Mutations in an antibody Fv against a Sphingobium GCN5-related N-acetyltransferase

The binder covered a patch near the C-terminal end of the target sequence, made up of a strand end, a helical stretch and the loop after it, with leucines lying among acidic and polar side chains. The target was a GCN5-related N-acetyltransferase family protein from Sphingobium, possibly a single domain of it.

Target sequence: MDELQNVRDNEGEGRYELEGEGGTAIATYDRRDGALVFTHTQVPKALEGQGIASRLIAGALADVREKGLKVVPLCGFVAGYLDRHPEDQDLLALDAPG

Starting Fv: VH: QVQLVQSGAEVKKPGASVKVSCKASGYTITNYSMSWVRQAPGQGLEWMGVIITDGSTTYAQKLQGRVTMTTDTSTSTAYMELRSLRSDDTAVYYCARSVARIFDVWGQGTTVTVSS VL: DIQMTQSPSSLSASVGDRVTITCRASEDISKQLSWYQQKPGKAPKLLIYAASSLLTGVPSRFSGSGSGTDFTLTISSLQPEDFATYYCQQARSPPTFGQGTKLEIK

In silico complex, binder last:
Amino acid sequence: MDELQNVRDNEGEGRYELEGEGGTAIATYDRRDGALVFTHTQVPKALEGQGIASRLIAGALADVREKGLKVVPLCGFVAGYLDRHPEDQDLLALDAPG
Amino acid sequence: QVQLVQSGAEVKKPGASVKVSCKASGYTITNYSMSWVRQAPGQGLEWMGVIITDGSTTYAQKLQGRVTMTTDTSTSTAYMELRSLRSDDTAVYYCARSVARIFDVWGQGTTVTVSS
Amino acid sequence: DIQMTQSPSSLSASVGDRVTITCRASEDISKQLSWYQQKPGKAPKLLIYAASSLLTGVPSRFSGSGSGTDFTLTISSLQPEDFATYYCQQARSPPTFGQGTKLEIK
């Protein structure tokens, strides 16, 4: 819960960020009308194996819900996260525009 | 566009194995899970299992121990192997792209007939 | 496993009719329900996910509603191409499908 509050939307760079010791995990998105298209998730090597990517996506989806947006998962980690978390499946948009 | 193309029909004897392929095009295969669903003649749809984006699998309980699902990312192809075939395994086998257990794109189906 | 029961098992209707098909889950599945159309000899096609979300490209005469255990698929003005079998499917647990509803056009 507290770590989800540390996930921030860097709108200028089009990505969610979660800082940890040794680097920042990022989930990059393109904004579309009413949706975020997630294209890449990157975790610094120093942060691997700590569940950082899952916490990053959990925080990002919480923010997407708060903003009334949908998610298009073109990133395997985001898609896999949605498969494992039925409570977030209402955010899914199956068809990416264009 | 997004398309799933499956291997051709198979005729097998009881006790044999079958391996069905499902070639994906129009998207990156590791961005979505792949489920397999079968339909016995004149019957409804039965989910068999899924391979999710990290390579882990979940199989329907009745098939546990007899089924293996894999992906080959270099060829964008998913595979389903069913072993120790019985006559009641006769069905059309579908691969289906999935996320959140929603099946948005389906292969054309592969008929597997198991007869002595 | 969550059982999905569709009603009716079959029906006949005329072009232009409003058609409803129901699906009942054996336990609460929230809105985690999809509807599929299957024509003879073809793979199923997704119509609706999350109970009411229409997949892009599906005609707007199709709609879905419901939450919890009771769900409805509605075709507001039946067309000749809507002759098919329709399946509901729950997504909350290992997926299960309803037994199907065969829609015949008079």

All structures and outcomes here were model predictions, and none was checked by experiment. Numbering is sequential along each chain, without a standard antibody scheme. Binder residues are marked heavy or light, and all others belong to the target. Each variant was built on, and compared with, the best design so far, called the baseline.

Variant 1. Heavy Y32K with heavy D104P ranked far worse. Heavy Tyr32 in CDR-H1 had only grazed target Pro73 and Leu74, and heavy Asp104 in CDR-H3 had grazed Leu94. The variant could not be placed reliably, and such light contacts did not explain why. Proline restricts the backbone, so it may have distorted the loop.

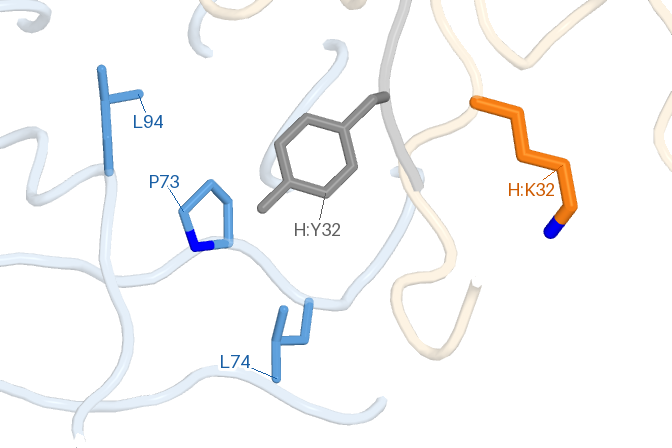
Heavy Y32K is laid onto the earlier pose with target Pro73, Leu74 and Leu94, the old side chain in gray, the new in orange and target residues in blue. The close-ups each come from a single predicted structure, whose polar contacts are dashed; only those that persist from model to model count as bonds in the text.

Variant 2. Predicted affinity fell with heavy Y32V and light Y49H. Light Tyr49, a framework residue, had rested against target Leu94, and a smaller, more polar histidine might have covered that leucine less well. Valine also removed the ring near Pro73 and Leu74. No dependable binding mode emerged, and the starting design remained the baseline.

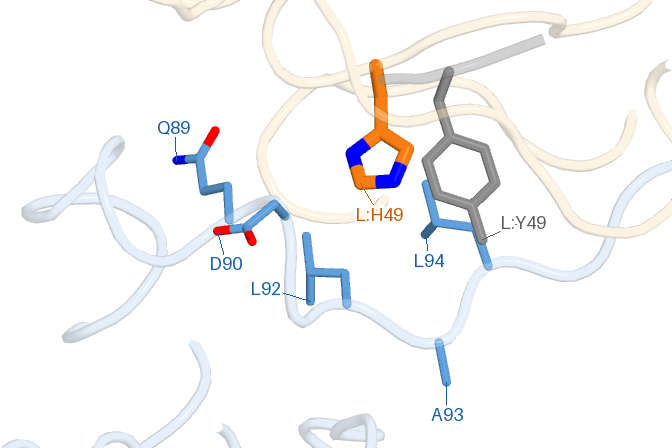
Light Y49H is shown with target Gln89, Asp90, Leu92, Ala93 and Leu94.

Variant 3. Heavy S33N and light L55V were predicted to be very damaging together. Heavy Ser33 in CDR-H1 had hydrogen-bonded to target Asp83, while light Leu55 in CDR-L2 had leaned on Leu94. Asparagine can also donate a hydrogen bond, but its extra length may not have fitted. The variant's placement was too uncertain to tell.

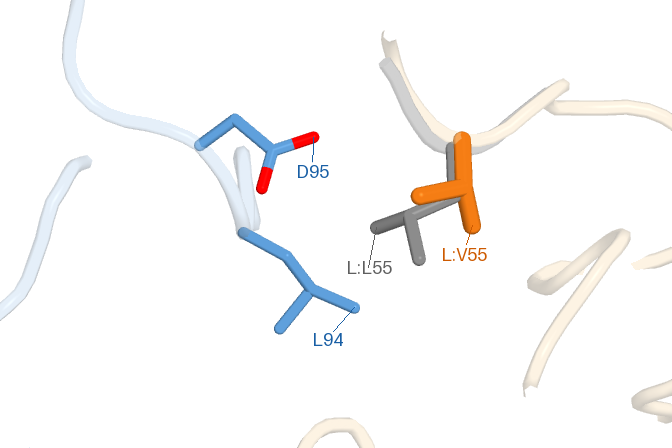
Light L55V is overlaid on the earlier pose beside target Leu94 and Asp95.

Variant 4. Heavy I102Y with light L55T ranked better and became the baseline. In CDR-H3, heavy Ile102 had just reached target Leu92 and Leu94, whereas tyrosine lay against both and hydrogen-bonded to Gln89. A ring with a polar tip plausibly suited this mixed surface. Light Thr55 met Asp95 and Ala96 in place of Leu94. As the binder repositioned, heavy Arg101 gained a salt bridge to Asp83 and heavy Val99 and light Leu46 reached Leu94, though heavy Asn31, Ser33 and Thr53 lost hydrogen bonds.

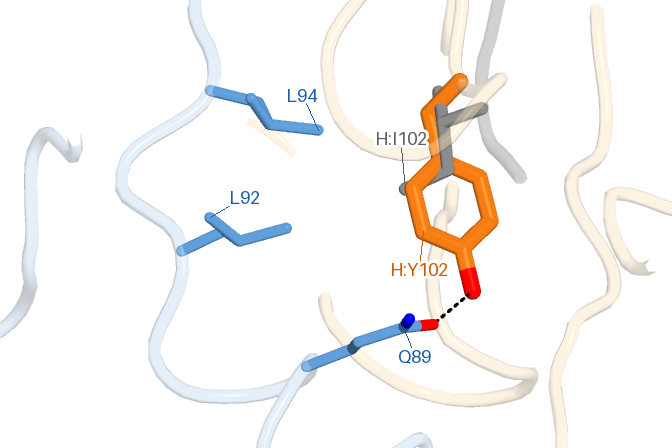
Heavy I102Y is shown with target Gln89, Leu92 and Leu94.

Variant 5. Combining heavy N31W, Y32I and D104M with light A50R was predicted to diminish binding greatly. Heavy Trp31 moved from target Leu74 to Gly76 and Phe77, and heavy Ile32 kept little contact with Leu74. Heavy Met104 and light Arg50 had the same partners as before, Leu94 for the first and Gln89 and Asp90 for the second. The binder sat differently, and the loss of the heavy Arg101 salt bridge and the heavy Tyr102 hydrogen bond may have outweighed its new contacts.

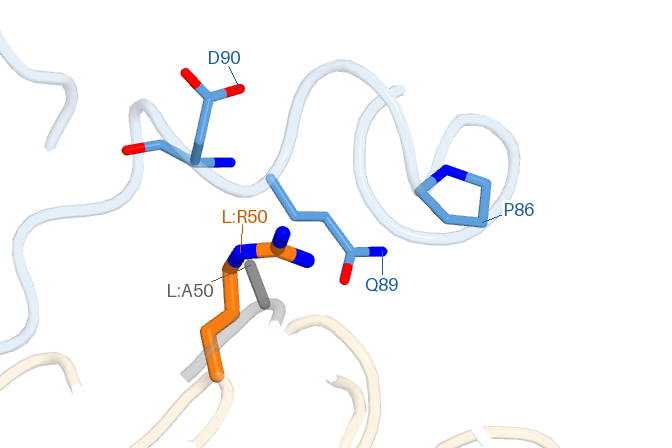
Light A50R appears alongside target Pro86, Gln89 and Asp90.

Variant 6. Predicted affinity rose with heavy I52F, T58D and D104R plus light Q32H, and all four were carried forward. Heavy Arg104 kept the contact with target Leu94 and added a salt bridge to Asp95, a sensible replacement for an acid near another acid. Heavy Phe52 in CDR-H2 reached Asp83, which isoleucine had not steadily done, while heavy position 58 still had no lasting contact. In CDR-L1, light His32 met Gln89 where glutamine had met Pro86. The binder resettled, giving heavy Asn31 and Tyr32 hydrogen bonds to the Gly76 and Pro73 backbone, respectively, but costing heavy Arg101 its salt bridge. No mutation could be credited alone.

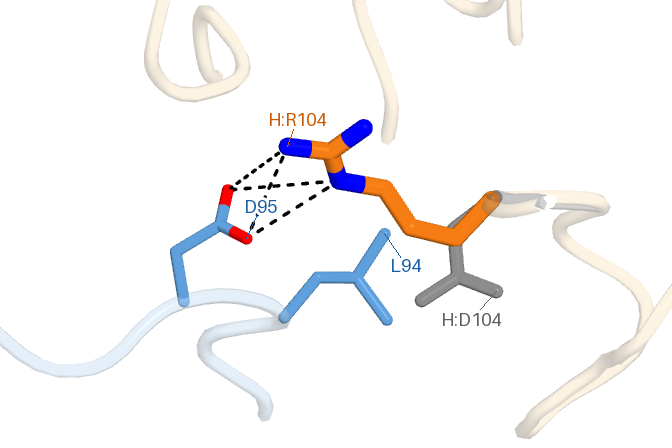
Heavy D104R is shown with target Leu94 and Asp95, the old binder laid onto the new pose.

Variant 7. The pair heavy A100Y and light T56K ranked much worse. Heavy Ala100 had sat against target Gln89 with its backbone hydrogen-bonded to Asp83, probably leaving little room for a ring. Light Thr56 had held Asp95 through both backbone and side chain, a short-range fit that lysine might not reproduce despite its favorable charge. No trustworthy complex was obtained.

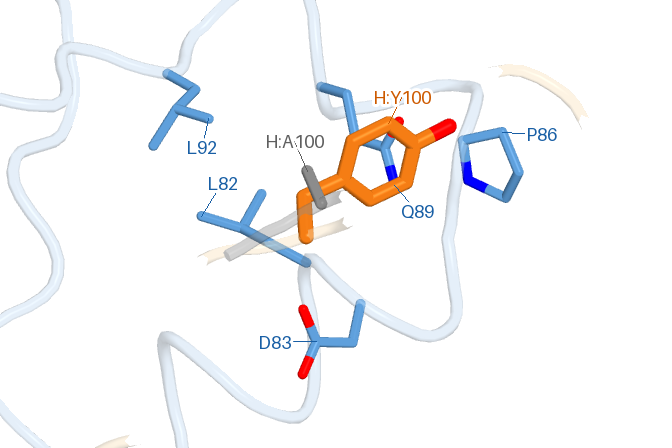
Heavy A100Y is laid onto the earlier pose among target Leu82, Asp83, Pro86, Gln89 and Leu92.

Variant 8. Heavy N31Y and Y102R were predicted to be highly damaging. Heavy Asn31 had hydrogen-bonded to the backbone of target Leu74 and Gly76, a job suited to a compact amide, and heavy Tyr102 had covered Leu92. Bulk at the first site or charge at the second could have been responsible, but the variant's position was unresolved.

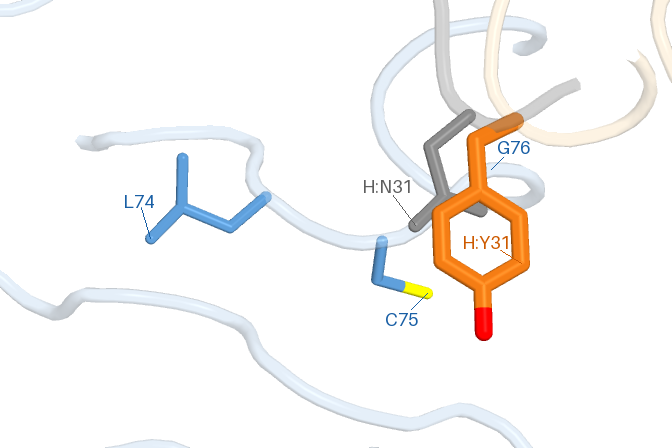
Heavy N31Y is shown with target Leu74, Cys75 and Gly76.

Variant 9. With heavy S33G and R101L, predicted affinity dropped steeply. Glycine removed the hydroxyl that had bonded to target Asp83, and leucine only brushed that residue where arginine had bonded to its backbone. Heavy Val99 also lost Pro73. New hydrogen bonds from heavy Thr53 and light His32 apparently did not compensate.

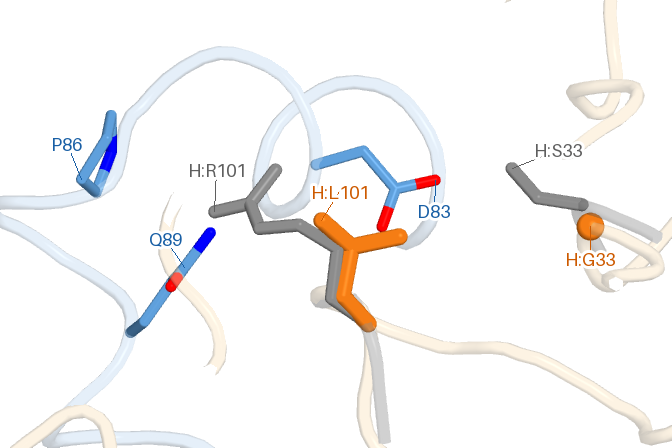
Heavy R101L and S33G are shown with target Asp83, Pro86 and Gln89.

Variant 10. Heavy R101Y with F103M was predicted to boost binding and became the new baseline. Heavy Tyr101 gave up arginine's hydrogen bond to the target Asp83 backbone, and heavy position 103 had no steady contact before or after. Heavy Thr53 gained a hydrogen bond and close contact with Gly76, but it had done so in variant 9 too, so the contacts did not fully explain the gain. Since both variants lost the arginine bond, the comparison hinted that heavy Ser33 was the more important partner for Asp83.

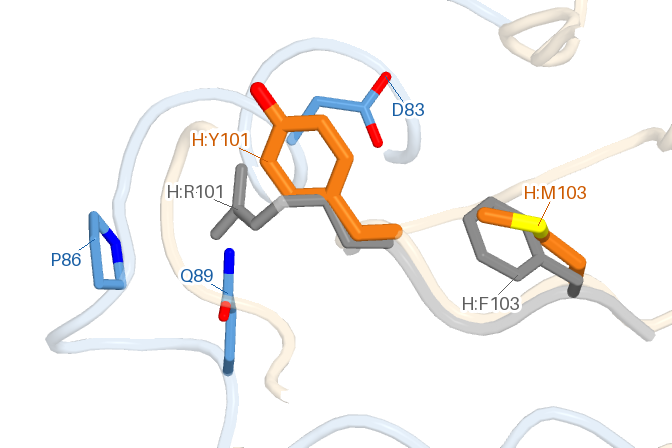
Heavy R101Y and F103M appear with target Asp83, Pro86 and Gln89.

Variant 11. Heavy N31F, S33I and S98M together with light Y49F ranked far below the baseline. Heavy Asn31, heavy Ser33 and light Tyr49 had hydrogen-bonded to the target at Leu74 and Gly76, at Asp83 and at the Leu94 backbone, respectively, while heavy Ser98 had skimmed Asp83. Every replacement was nonpolar, which probably left those target groups without partners, although no reliable structure showed this.

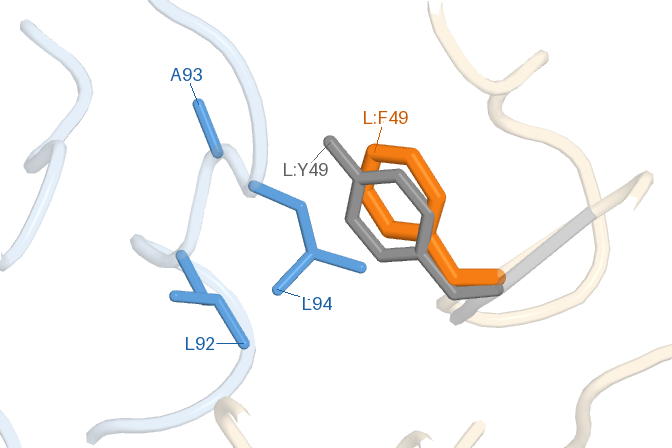
Light Y49F is overlaid on the earlier pose with target Leu92, Ala93 and Leu94.

Variant 12. Heavy N31D, F52W and V99T with light H32G were predicted to diminish binding sharply. Heavy Asp31 touched target Leu74 but lost asparagine's backbone hydrogen bonds, perhaps because a carboxylate cannot donate one. Heavy Trp52 hardly reached Asp83, and light Gly32 lost histidine's hold on Pro86 and Gln89. Heavy Thr99 kept Pro73 and Leu92 and added Leu94, but the binder moved, and heavy Tyr32 and Thr53 lost their hydrogen bonds.

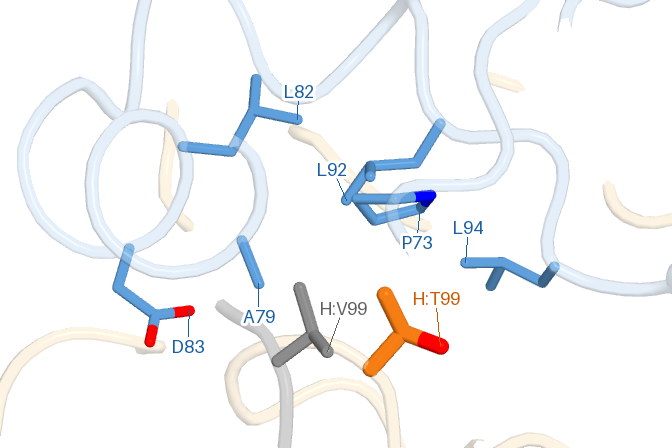
Heavy V99T is shown among target Pro73, Ala79, Leu82, Asp83, Leu92 and Leu94.

Variant 13. Heavy F52W, S98R and R104L plus light Y49F ranked far worse. These mutations removed the arginine paired with target Asp95 and the tyrosine hydroxyl near the Leu94 backbone, and enlarged two side chains beside Asp83. Lost polar contacts and crowding were both plausible causes, as the binder found no clear position.

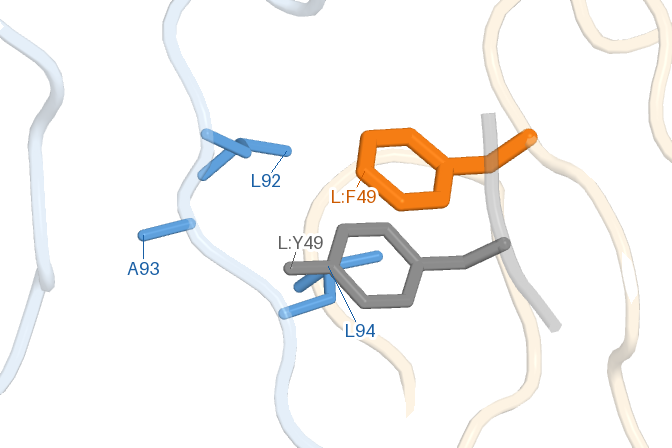
Light Y49F is shown beside target Leu92, Ala93 and Leu94.

Variant 14. Predicted affinity fell a long way with heavy R104T and light R92Q. Heavy Thr104 still touched target Leu94 but could not form the salt bridge to Asp95, and light position 92 in CDR-L3 lost a marginal contact with Pro86. Light Thr56 lost its backbone bond to Asp95 and light His32 let go of Gln89, while heavy Tyr102 and light Tyr49 gained contacts with Leu94 and Leu92, respectively. The weaker hold on Asp95 was a likely contributor.

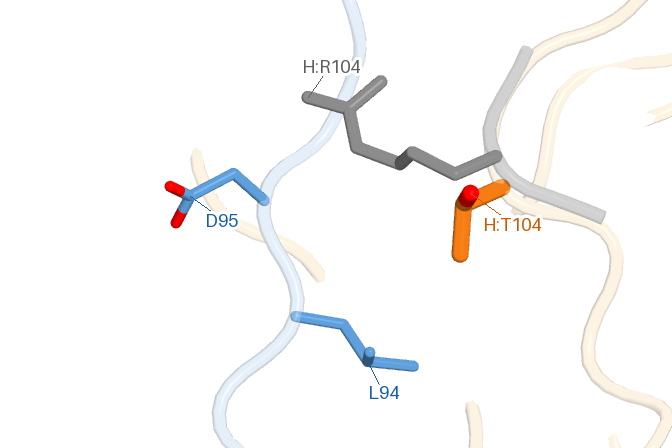
Heavy R104T is shown with target Leu94 and Asp95.

Variant 15. Heavy V99R with light T56H was predicted to be severely damaging. Heavy Val99 had nestled against target Pro73 and Leu92, a nonpolar site that seemed ill suited to a long, charged side chain. Histidine also replaced the light Thr56 hydroxyl at Asp95. The modelled complex was too uncertain to separate these effects.

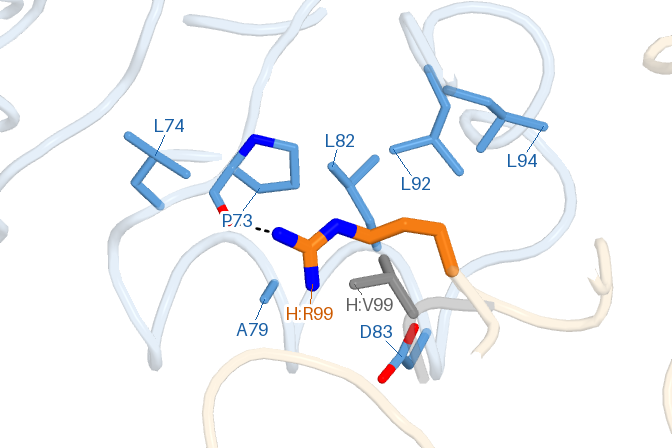
Heavy V99R is shown amid target Pro73, Leu74, Ala79, Leu82, Asp83, Leu92 and Leu94.

Variant 16. Heavy A100H and Y101R ranked much worse. Locally both looked attractive: heavy His100 touched target Pro73, Ala79 and Leu92 and hydrogen-bonded to Asp83, and heavy Arg101 formed a salt bridge to Asp83. However, the binder was displaced, and heavy Asn31 lost its contacts along Leu74 to Gly76. Since arginine had occupied heavy position 101 in earlier baselines, the bulkier histidine was the likelier cause of the movement.

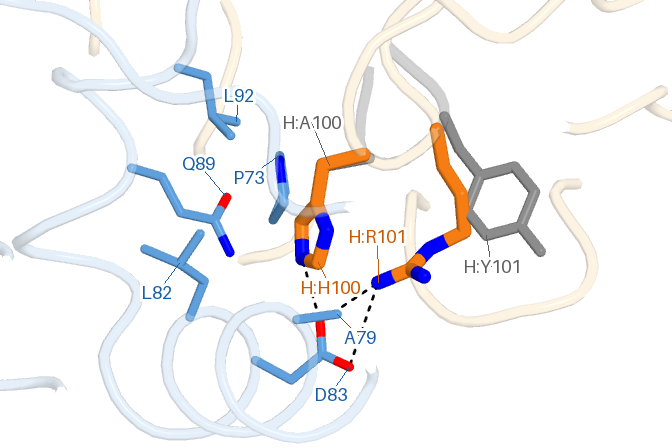
Heavy A100H and Y101R are shown with target Pro73, Ala79, Asp83, Gln89 and Leu92, the old binder laid onto the new pose.

Variant 17. Heavy Y32F and V99P with light Y49P and T55Q were predicted to diminish binding heavily. Phenylalanine lacked the hydroxyl with which heavy Tyr32 could bond to the target Pro73 backbone. The prolines replaced heavy Val99, against Pro73 and Leu92, and light Tyr49, against Ala93 and Leu94, and may have strained the binder's backbone. Light Thr55 had made only faint contact with Leu94 and Asp95. No credible placement was found.

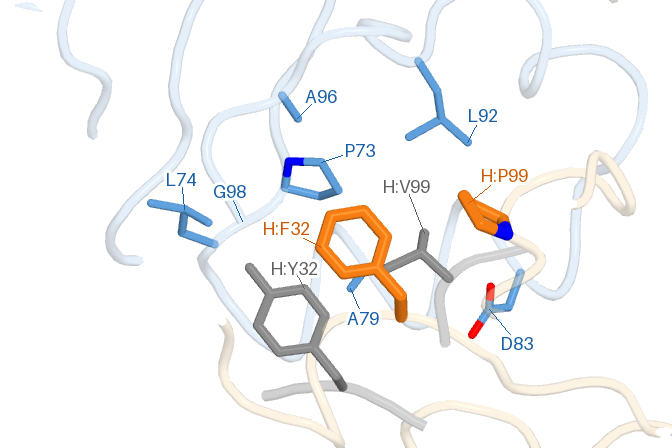
Heavy V99P and Y32F are shown with target Pro73, Leu74, Ala79, Asp83 and Leu92.

The best design overall was variant 10, which ranked far better than the start and had a confidently predicted interface. It carried heavy I52F, T58D, R101Y, I102Y, F103M and D104R, with light Q32H and L55T.

Final Fv: VH: QVQLVQSGAEVKKPGASVKVSCKASGYTITNYSMSWVRQAPGQGLEWMGVIFTDGSTDYAQKLQGRVTMTTDTSTSTAYMELRSLRSDDTAVYYCARSVAYYMRVWGQGTTVTVSS VL: DIQMTQSPSSLSASVGDRVTITCRASEDISKHLSWYQQKPGKAPKLLIYAASSLTTGVPSRFSGSGSGTDFTLTISSLQPEDFATYYCQQARSPPTFGQGTKLEIK

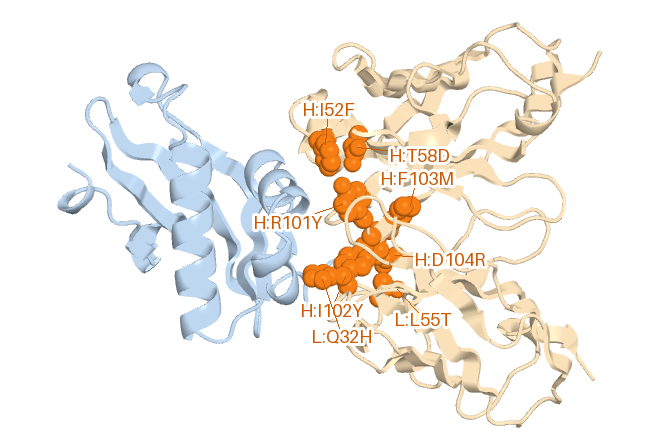
The final complex is shown with the target in pale blue, the binder in pale orange and the side chains that differ from the start as orange spheres.

The predictions favored a binder that combined well-placed hydrogen bonds with cover for the target's leucines. The target backbone from Pro73 to Gly76 was met by polar side chains at heavy Asn31, Tyr32 and Thr53. Asp83 was held by the small hydroxyl of heavy Ser33 and the backbone of heavy Ala100, with heavy Phe52 alongside. Pro73, Leu92 and Leu94 suited nonpolar or aromatic partners, namely heavy Val99, heavy Tyr102 and light Tyr49, and Gln89 paired with the polar ring of light His32. At Asp95, the models favored a positive charge at heavy 104 together with the short hydroxyl of light Thr56.

Because mutations always came in groups, the preferences at single positions remained inferences. The predictions argued against enlarging heavy Ala100, putting charge at heavy 99 or 102, introducing prolines at the interface, and replacing the hydrogen-bonding side chains at heavy 31, 32 and 33 or light 49 and 56.